Interviewer: The target is a FIMAH domain-containing protein from Micromonospora: MSIRQQVETGQLNPDAAKDLHAKVDAIAKEIAEDDPDRAEEQIRKLRDKLSELLRGGKLTAGGYDTLSANVDRIAAELP

The starting design is a 68-residue minibinder: MREQQQKKKKQKRRRNTLDRILRILELLLEFTEYDDELLELLRRFLRRFRRGSEEERKKRRKRKRRRY

The two are predicted to dock like this:
């Protein structure tokens, strides 16, 4: 379930979704440059952001679980 | 015999790295629902590892053999 789908189903605040999208873009750039250490740092920041959004009420618990699972799948492909 | 093993190891490492990067980029594309910025990044990445024009591949192979 994508970031956009989370917004469309009311689980993610639209402004917060823009921040998450920017972080995903940053991860993609680090991956394309074959810099896994920087990608891991950006993934950590993404996880922190998801926790912050959950605590701040901008992301539902179901949305948090779904997005965290996606982040975990990405992190599992790192060396 | 050892020379062949070294070439196979080097080729395997390059394919493993490329395969990993492509898997991660695919997951990121699904995450953003194929965002245009990520698609352009992927296109640029593939150009770097491209199987470009046949002429460019031939030039690279000829140069490699001449130097060695």
């Amino acid at each position: 379930m994508s970031i956009r789908q989370q917004v469309e189903t009311g689980q993610l605040n639209p402004d917060a979704a823009k921040d998450l999208h920017a972080k995903v873009d940053a991860i993609a750039k680090e991956i394309a440059e074959d810099d896994p250490d920087r990608a891991e740092e950006q993934i950590r920041k993404l996880r922190d952001k998801l926790s912050e959004l959950l605590r701040g009420g901008k992301l539902t618990a179901g949305g948090y679980d779904t997005l965290s699972a996606n982040v975990d799948r990405i992190a599992a492909e790192l060396p | 015999m050892r020379e062949q093993q070294q070439k196979k190891k080097k080729q395997k490492r390059r394919r493993n790295t490329l395969d990993r990067i492509l898997r991660i980029l695919e997951l990121l594309l699904e995450f953003t629902e194929y965002d245009d910025e990520l698609l352009e990044l992927l296109r640029r990445f593939l150009r770097r590892f491209r199987r470009g024009s046949e002429e460019e591949r031939k030039k690279r192979r000829k140069r490699k053999r001449r130097r060695y």

Where do they meet?

Designer: Mainly on the target's helices, where V24, I27, A28, I31 and I74 form a nonpolar patch bordered by charged D25, D34, R73 and E77. The binder's first helix covers the patch, its second lies alongside, and the connecting loop reaches target S2, R4 and H21. All structures and binding effects here are computed, with no experimental test. Each variant is compared with the template, meaning the best design so far.

Interviewer: Where does R23W+L25E land relative to the starting template?

Designer: Below it, as predicted. Binder R23 forms a salt bridge with target E77, and binder L25 rests against target A28 and I31. The variant has no reliable modelled placement. Losing the charge pair or putting an acid against nonpolar residues could each be responsible.

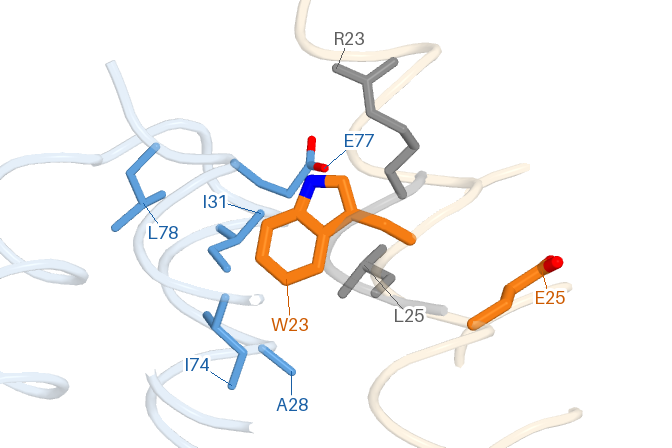
R23W+L25E near target A28, I31 and E77, with old side chains gray, new ones orange and target residues blue. The close-ups each come from a single predicted structure, whose polar contacts are dashed; the discussion ignores those that don't recur across predictions.

Interviewer: Briefly, what does I24L do to binding?

Designer: It is predicted to impair it. Binder I24 contacts target I31 and E77, and with leucine the docking becomes uncertain. The two side chains differ only in branching, so shape may matter in this setting.

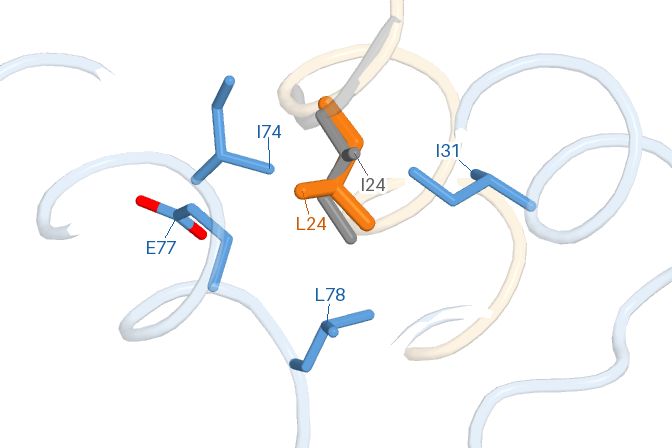
I24L beside target I31, I74, E77 and L78.

Interviewer: Is L27M an upgrade or a downgrade?

Designer: A predicted upgrade, and it becomes the template. On the first helix, methionine keeps leucine's contacts with target R73 and I74 and adds E77, perhaps because its flexible chain reaches farther. Binder D35 meanwhile loses its hydrogen bond and packing with target H21.

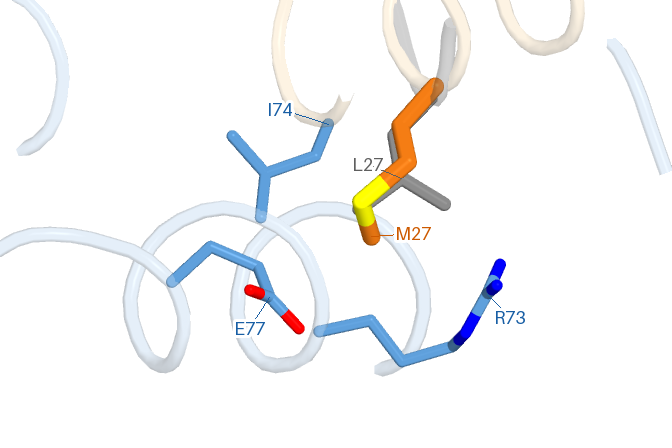
L27M beside target R73, I74 and E77.

Interviewer: Should T17Y+L25I count as a gain-of-binding variant?

Designer: No, predicted binding falls sharply. Binder T17 only grazes target D34, while binder L25 sits on target A28 and I31. No dependable complex emerges. Tyrosine's bulk or isoleucine's branch near the backbone might disturb the first helix's fit.

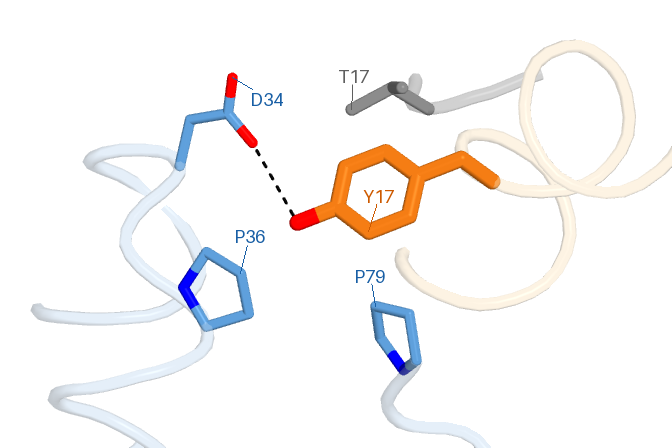
T17Y near target D34, P36 and P79.

Interviewer: Does R23N+L25A hurt binding?

Designer: Yes, badly, in the prediction, and the binding position is unresolved. Asparagine cannot keep the salt bridge to target E77, and alanine offers target A28 and I31 much less surface. Their effects cannot be separated here.

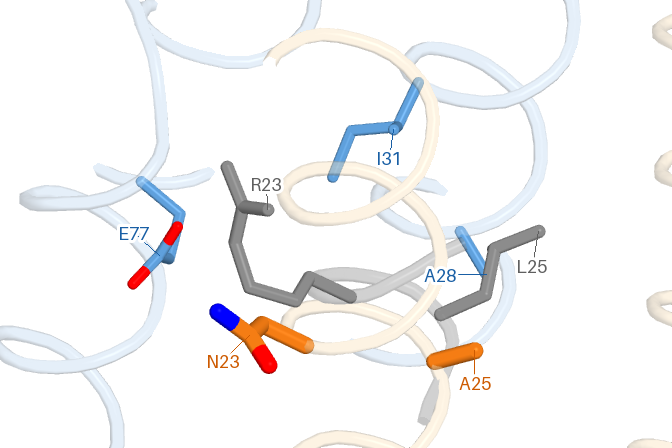
R23N+L25A near target A28, I31 and E77.

Interviewer: Where does E37S land relative to the template?

Designer: On par in the prediction, so it is not kept. Binder E37, on the second helix, lies near the similarly negative target D25. Serine removes that charge and hardly reaches D25, and binder D35 regains contact with target H21, without evident benefit.

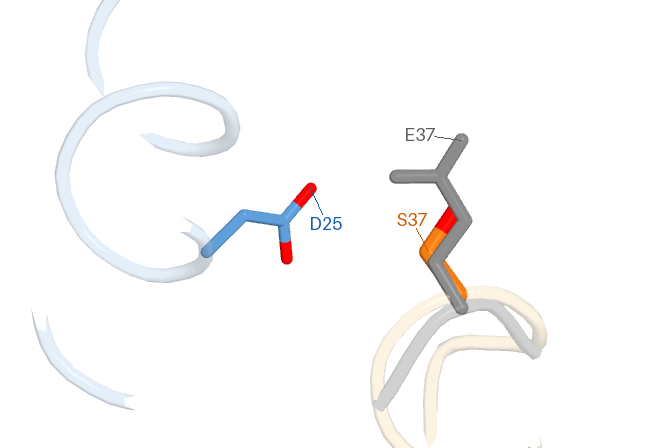
E37S beside target D25.

Interviewer: In brief, L38V and binding?

Designer: It greatly impairs predicted binding. Binder L38, on the second helix, only brushes target V24, D25 and A28, yet shorter valine leaves no convincing complex. Such light contacts do not explain so large a loss.

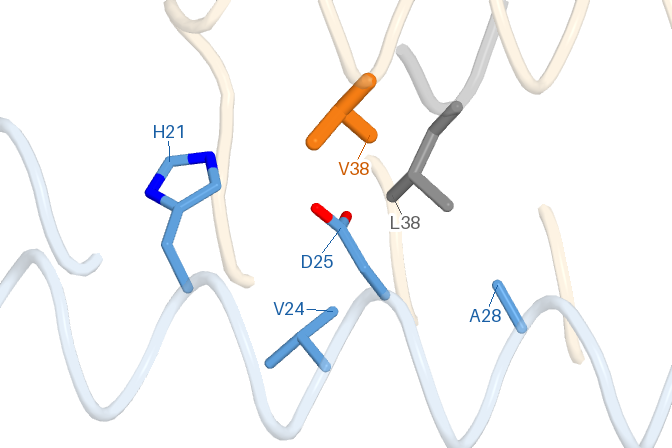
L38V near target H21, V24, D25 and A28.

Interviewer: Is M27Q+L38D an upgrade or a downgrade?

Designer: A large predicted downgrade, with no trustworthy placement. Glutamine brings a polar amide where methionine meets target R73, I74 and E77, and aspartate would put an acid near target D25. Either could be costly.

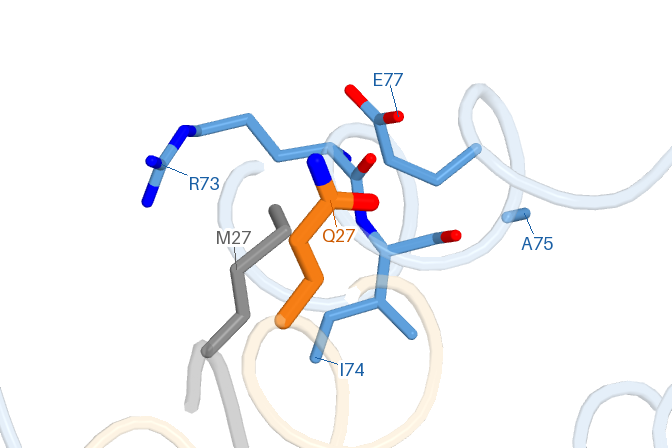
M27Q laid onto the earlier design's pose, near target R73, I74 and E77.

Interviewer: Does L28I+F45K qualify as a gain of binding?

Designer: No, it is expected to lose heavily. Binder L28 nestles among target V24, I27, A28 and I74, and binder F45 covers target A32. The variant's docking is uncertain. Altered branching in the central patch, or a charge replacing the aromatic ring, may spoil the packing.

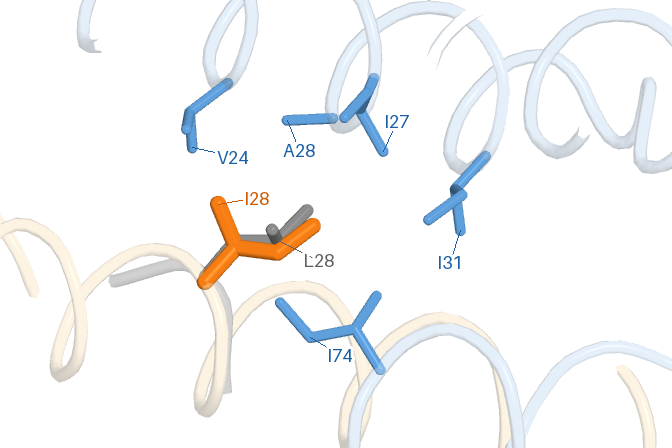
L28I among target V24, I27, A28, I31 and I74.

Interviewer: Does I21M+L38F hurt binding?

Designer: Yes, severely, by prediction. Binder I21 meets target I31 and D34, while binder L38 lightly touches target V24, D25 and A28. The longer methionine or bulkier phenylalanine might fit poorly, but there is no reliable complex to tell us which.

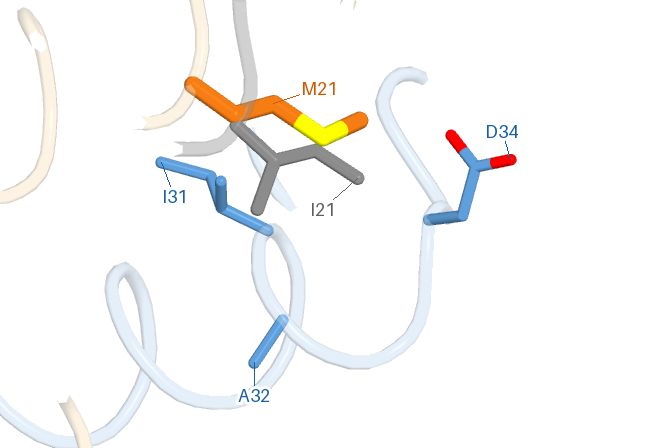
I21M near target I31, A32 and D34.

Interviewer: Where does F31L land against the template?

Designer: Above it in the prediction, and it is carried forward. Near the first helix's end, phenylalanine contacts target I3, V24, L67, N70 and V71. Leucine keeps just the N70 packing and the backbone hydrogen bond with I3, while binder D35 again touches target H21. A smaller residue may seat more easily, though the contacts alone do not explain the gain.

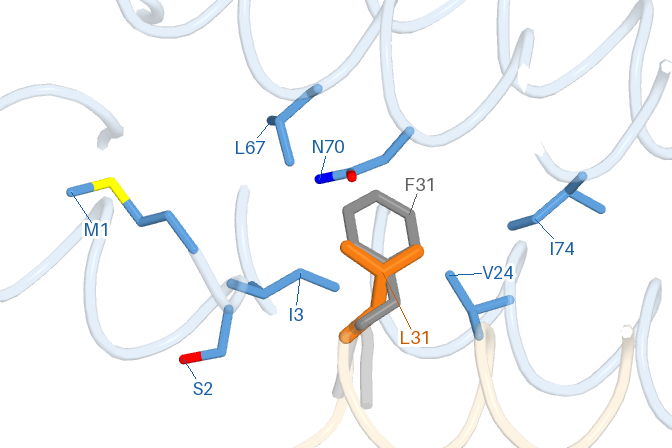
F31L near target I3, V24, L67 and N70.

Interviewer: Briefly, D35L and binding?

Designer: Essentially no predicted effect, so the template stays. This loop position still contacts target H21 and sheds its charge near target D25. Binder E33 gains a hydrogen bond to target Q5, while binder L41 loses target A32. These changes may cancel.

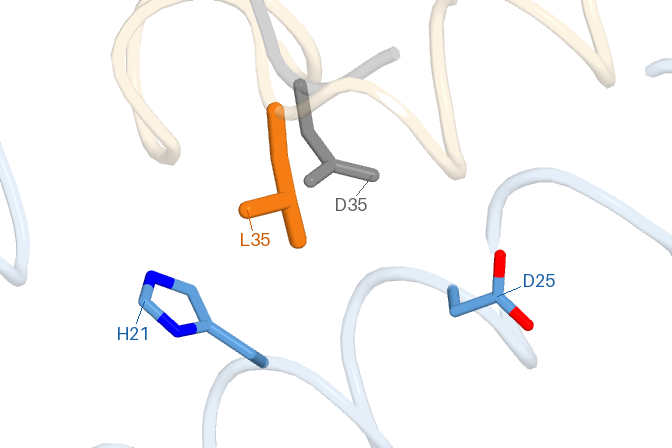
D35L beside target H21 and D25.

Interviewer: For binding, is L28M an upgrade or a downgrade?

Designer: A predicted downgrade. Both side chains contact target V24, I27, A28 and I74, so the contacts offer no explanation. Leucine may fill this hollow better, or give up less freedom on binding.

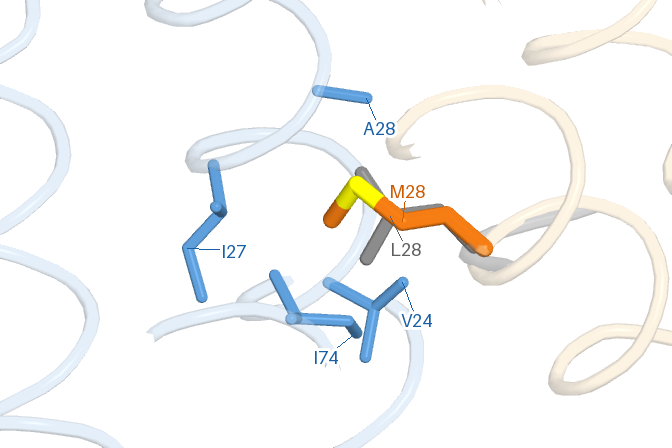
L28M among target V24, I27, A28 and I74.

Interviewer: Should R23Y be considered a gain-of-binding variant?

Designer: No, it loses predicted binding. Tyrosine still lies against target E77 but cannot form arginine's salt bridge, and binder M27 loses its contact with that glutamate. A new hydrogen bond from binder R48 to the backbone of target A32 apparently does not compensate.

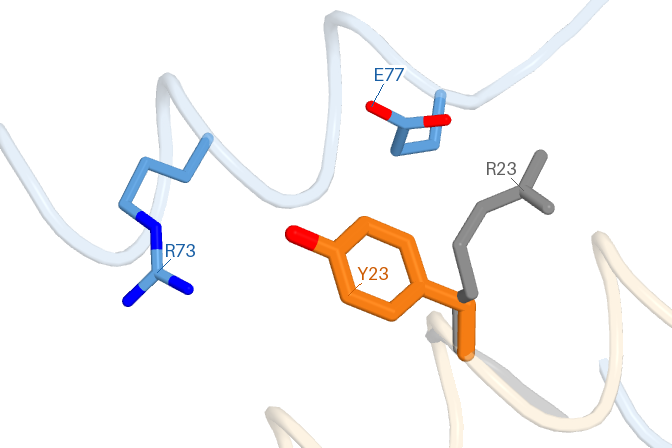
R23Y beside target R73 and E77.

Interviewer: Does I21T hurt binding?

Designer: Yes, it is predicted to. Isoleucine reaches target I31 and D34, whereas the smaller, more polar threonine keeps only I31. Binder M27 also loses target E77, so reduced packing is a plausible cause.

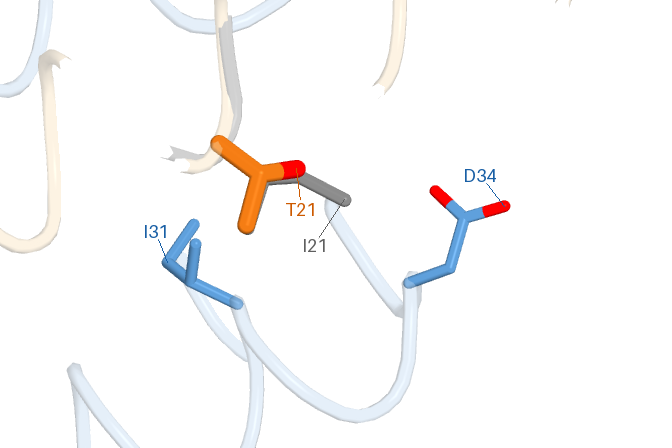
I21T beside target I31 and D34.

Interviewer: Where does K12Q+E37S land relative to the template?

Designer: Above it in the prediction, and both replacements are kept. Binder position 12 has no steady target contact before or after. Serine again removes the acid near target D25, but that alone is neutral on an earlier template, so neither replacement can take the credit.

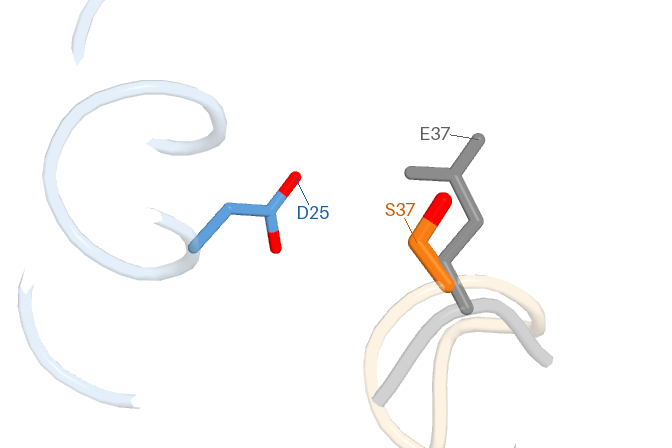
E37S near target D25.

Interviewer: In short, what does I24L+E33G do to binding?

Designer: It improves predicted binding, and both join the template. Leucine keeps isoleucine's contacts with target I31 and E77 and adds I74 and L78. Glycine gives up glutamate's hydrogen bond to target S2 and salt bridge with target R4, instead hydrogen bonding to R4 through its backbone. Binder R20, R23 and L38 lose some packing. Since I24L alone sets the starting design back, its effect may depend on the more flexible loop or on the intervening replacements.

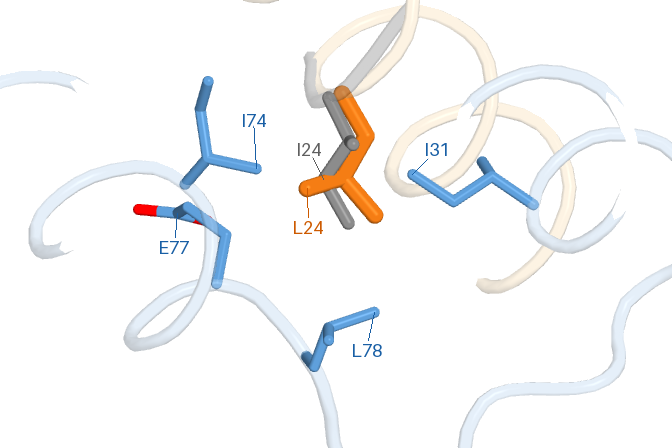
I24L among target I31, I74, E77 and L78.

Interviewer: Which design comes out best overall?

Designer: The one carrying K12Q+I24L+L27M+F31L+E33G+E37S, predicted to bind far better than the start, with a confidently modelled interface: MREQQQKKKKQQRRRNTLDRILRLLEMLLELTGYDDSLLELLRRFLRRFRRGSEEERKKRRKRKRRRY

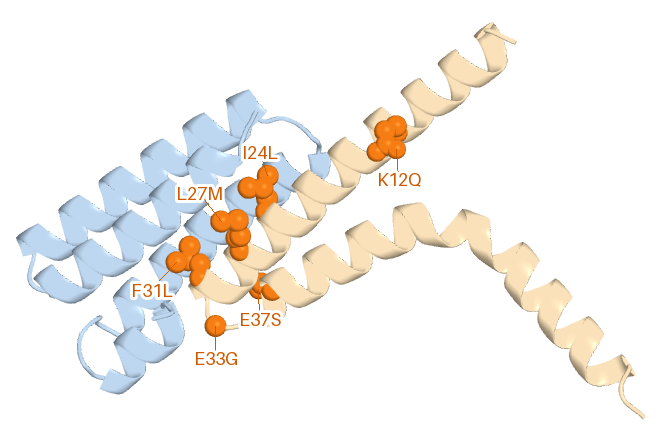
The final complex, with the target pale blue, the binder pale orange and side chains that differ from the start as orange spheres.

Interviewer: What does this target want from a binder?

Designer: The predictions favor a nonpolar first-helix face, with I21, L24, L25 and L28 covering the patch around target A28, I31 and I74. They prefer methionine at binder position 27, leucine over phenylalanine at 31, and arginine at 23 to pair with target E77. The binder's second helix adds nonpolar contacts through L38, L41 and F45. Binder L24 and G33 are supported only as a pair, as are Q12 and S37.

They disfavor losing the salt bridge at binder position 23, threonine at 21, methionine at 28 and valine at 38. Every variant replacing binder L25 also fares worse, though always alongside another replacement. Side-chain shape appears to matter as well as hydrophobicity, since even conservative swaps can cost predicted binding.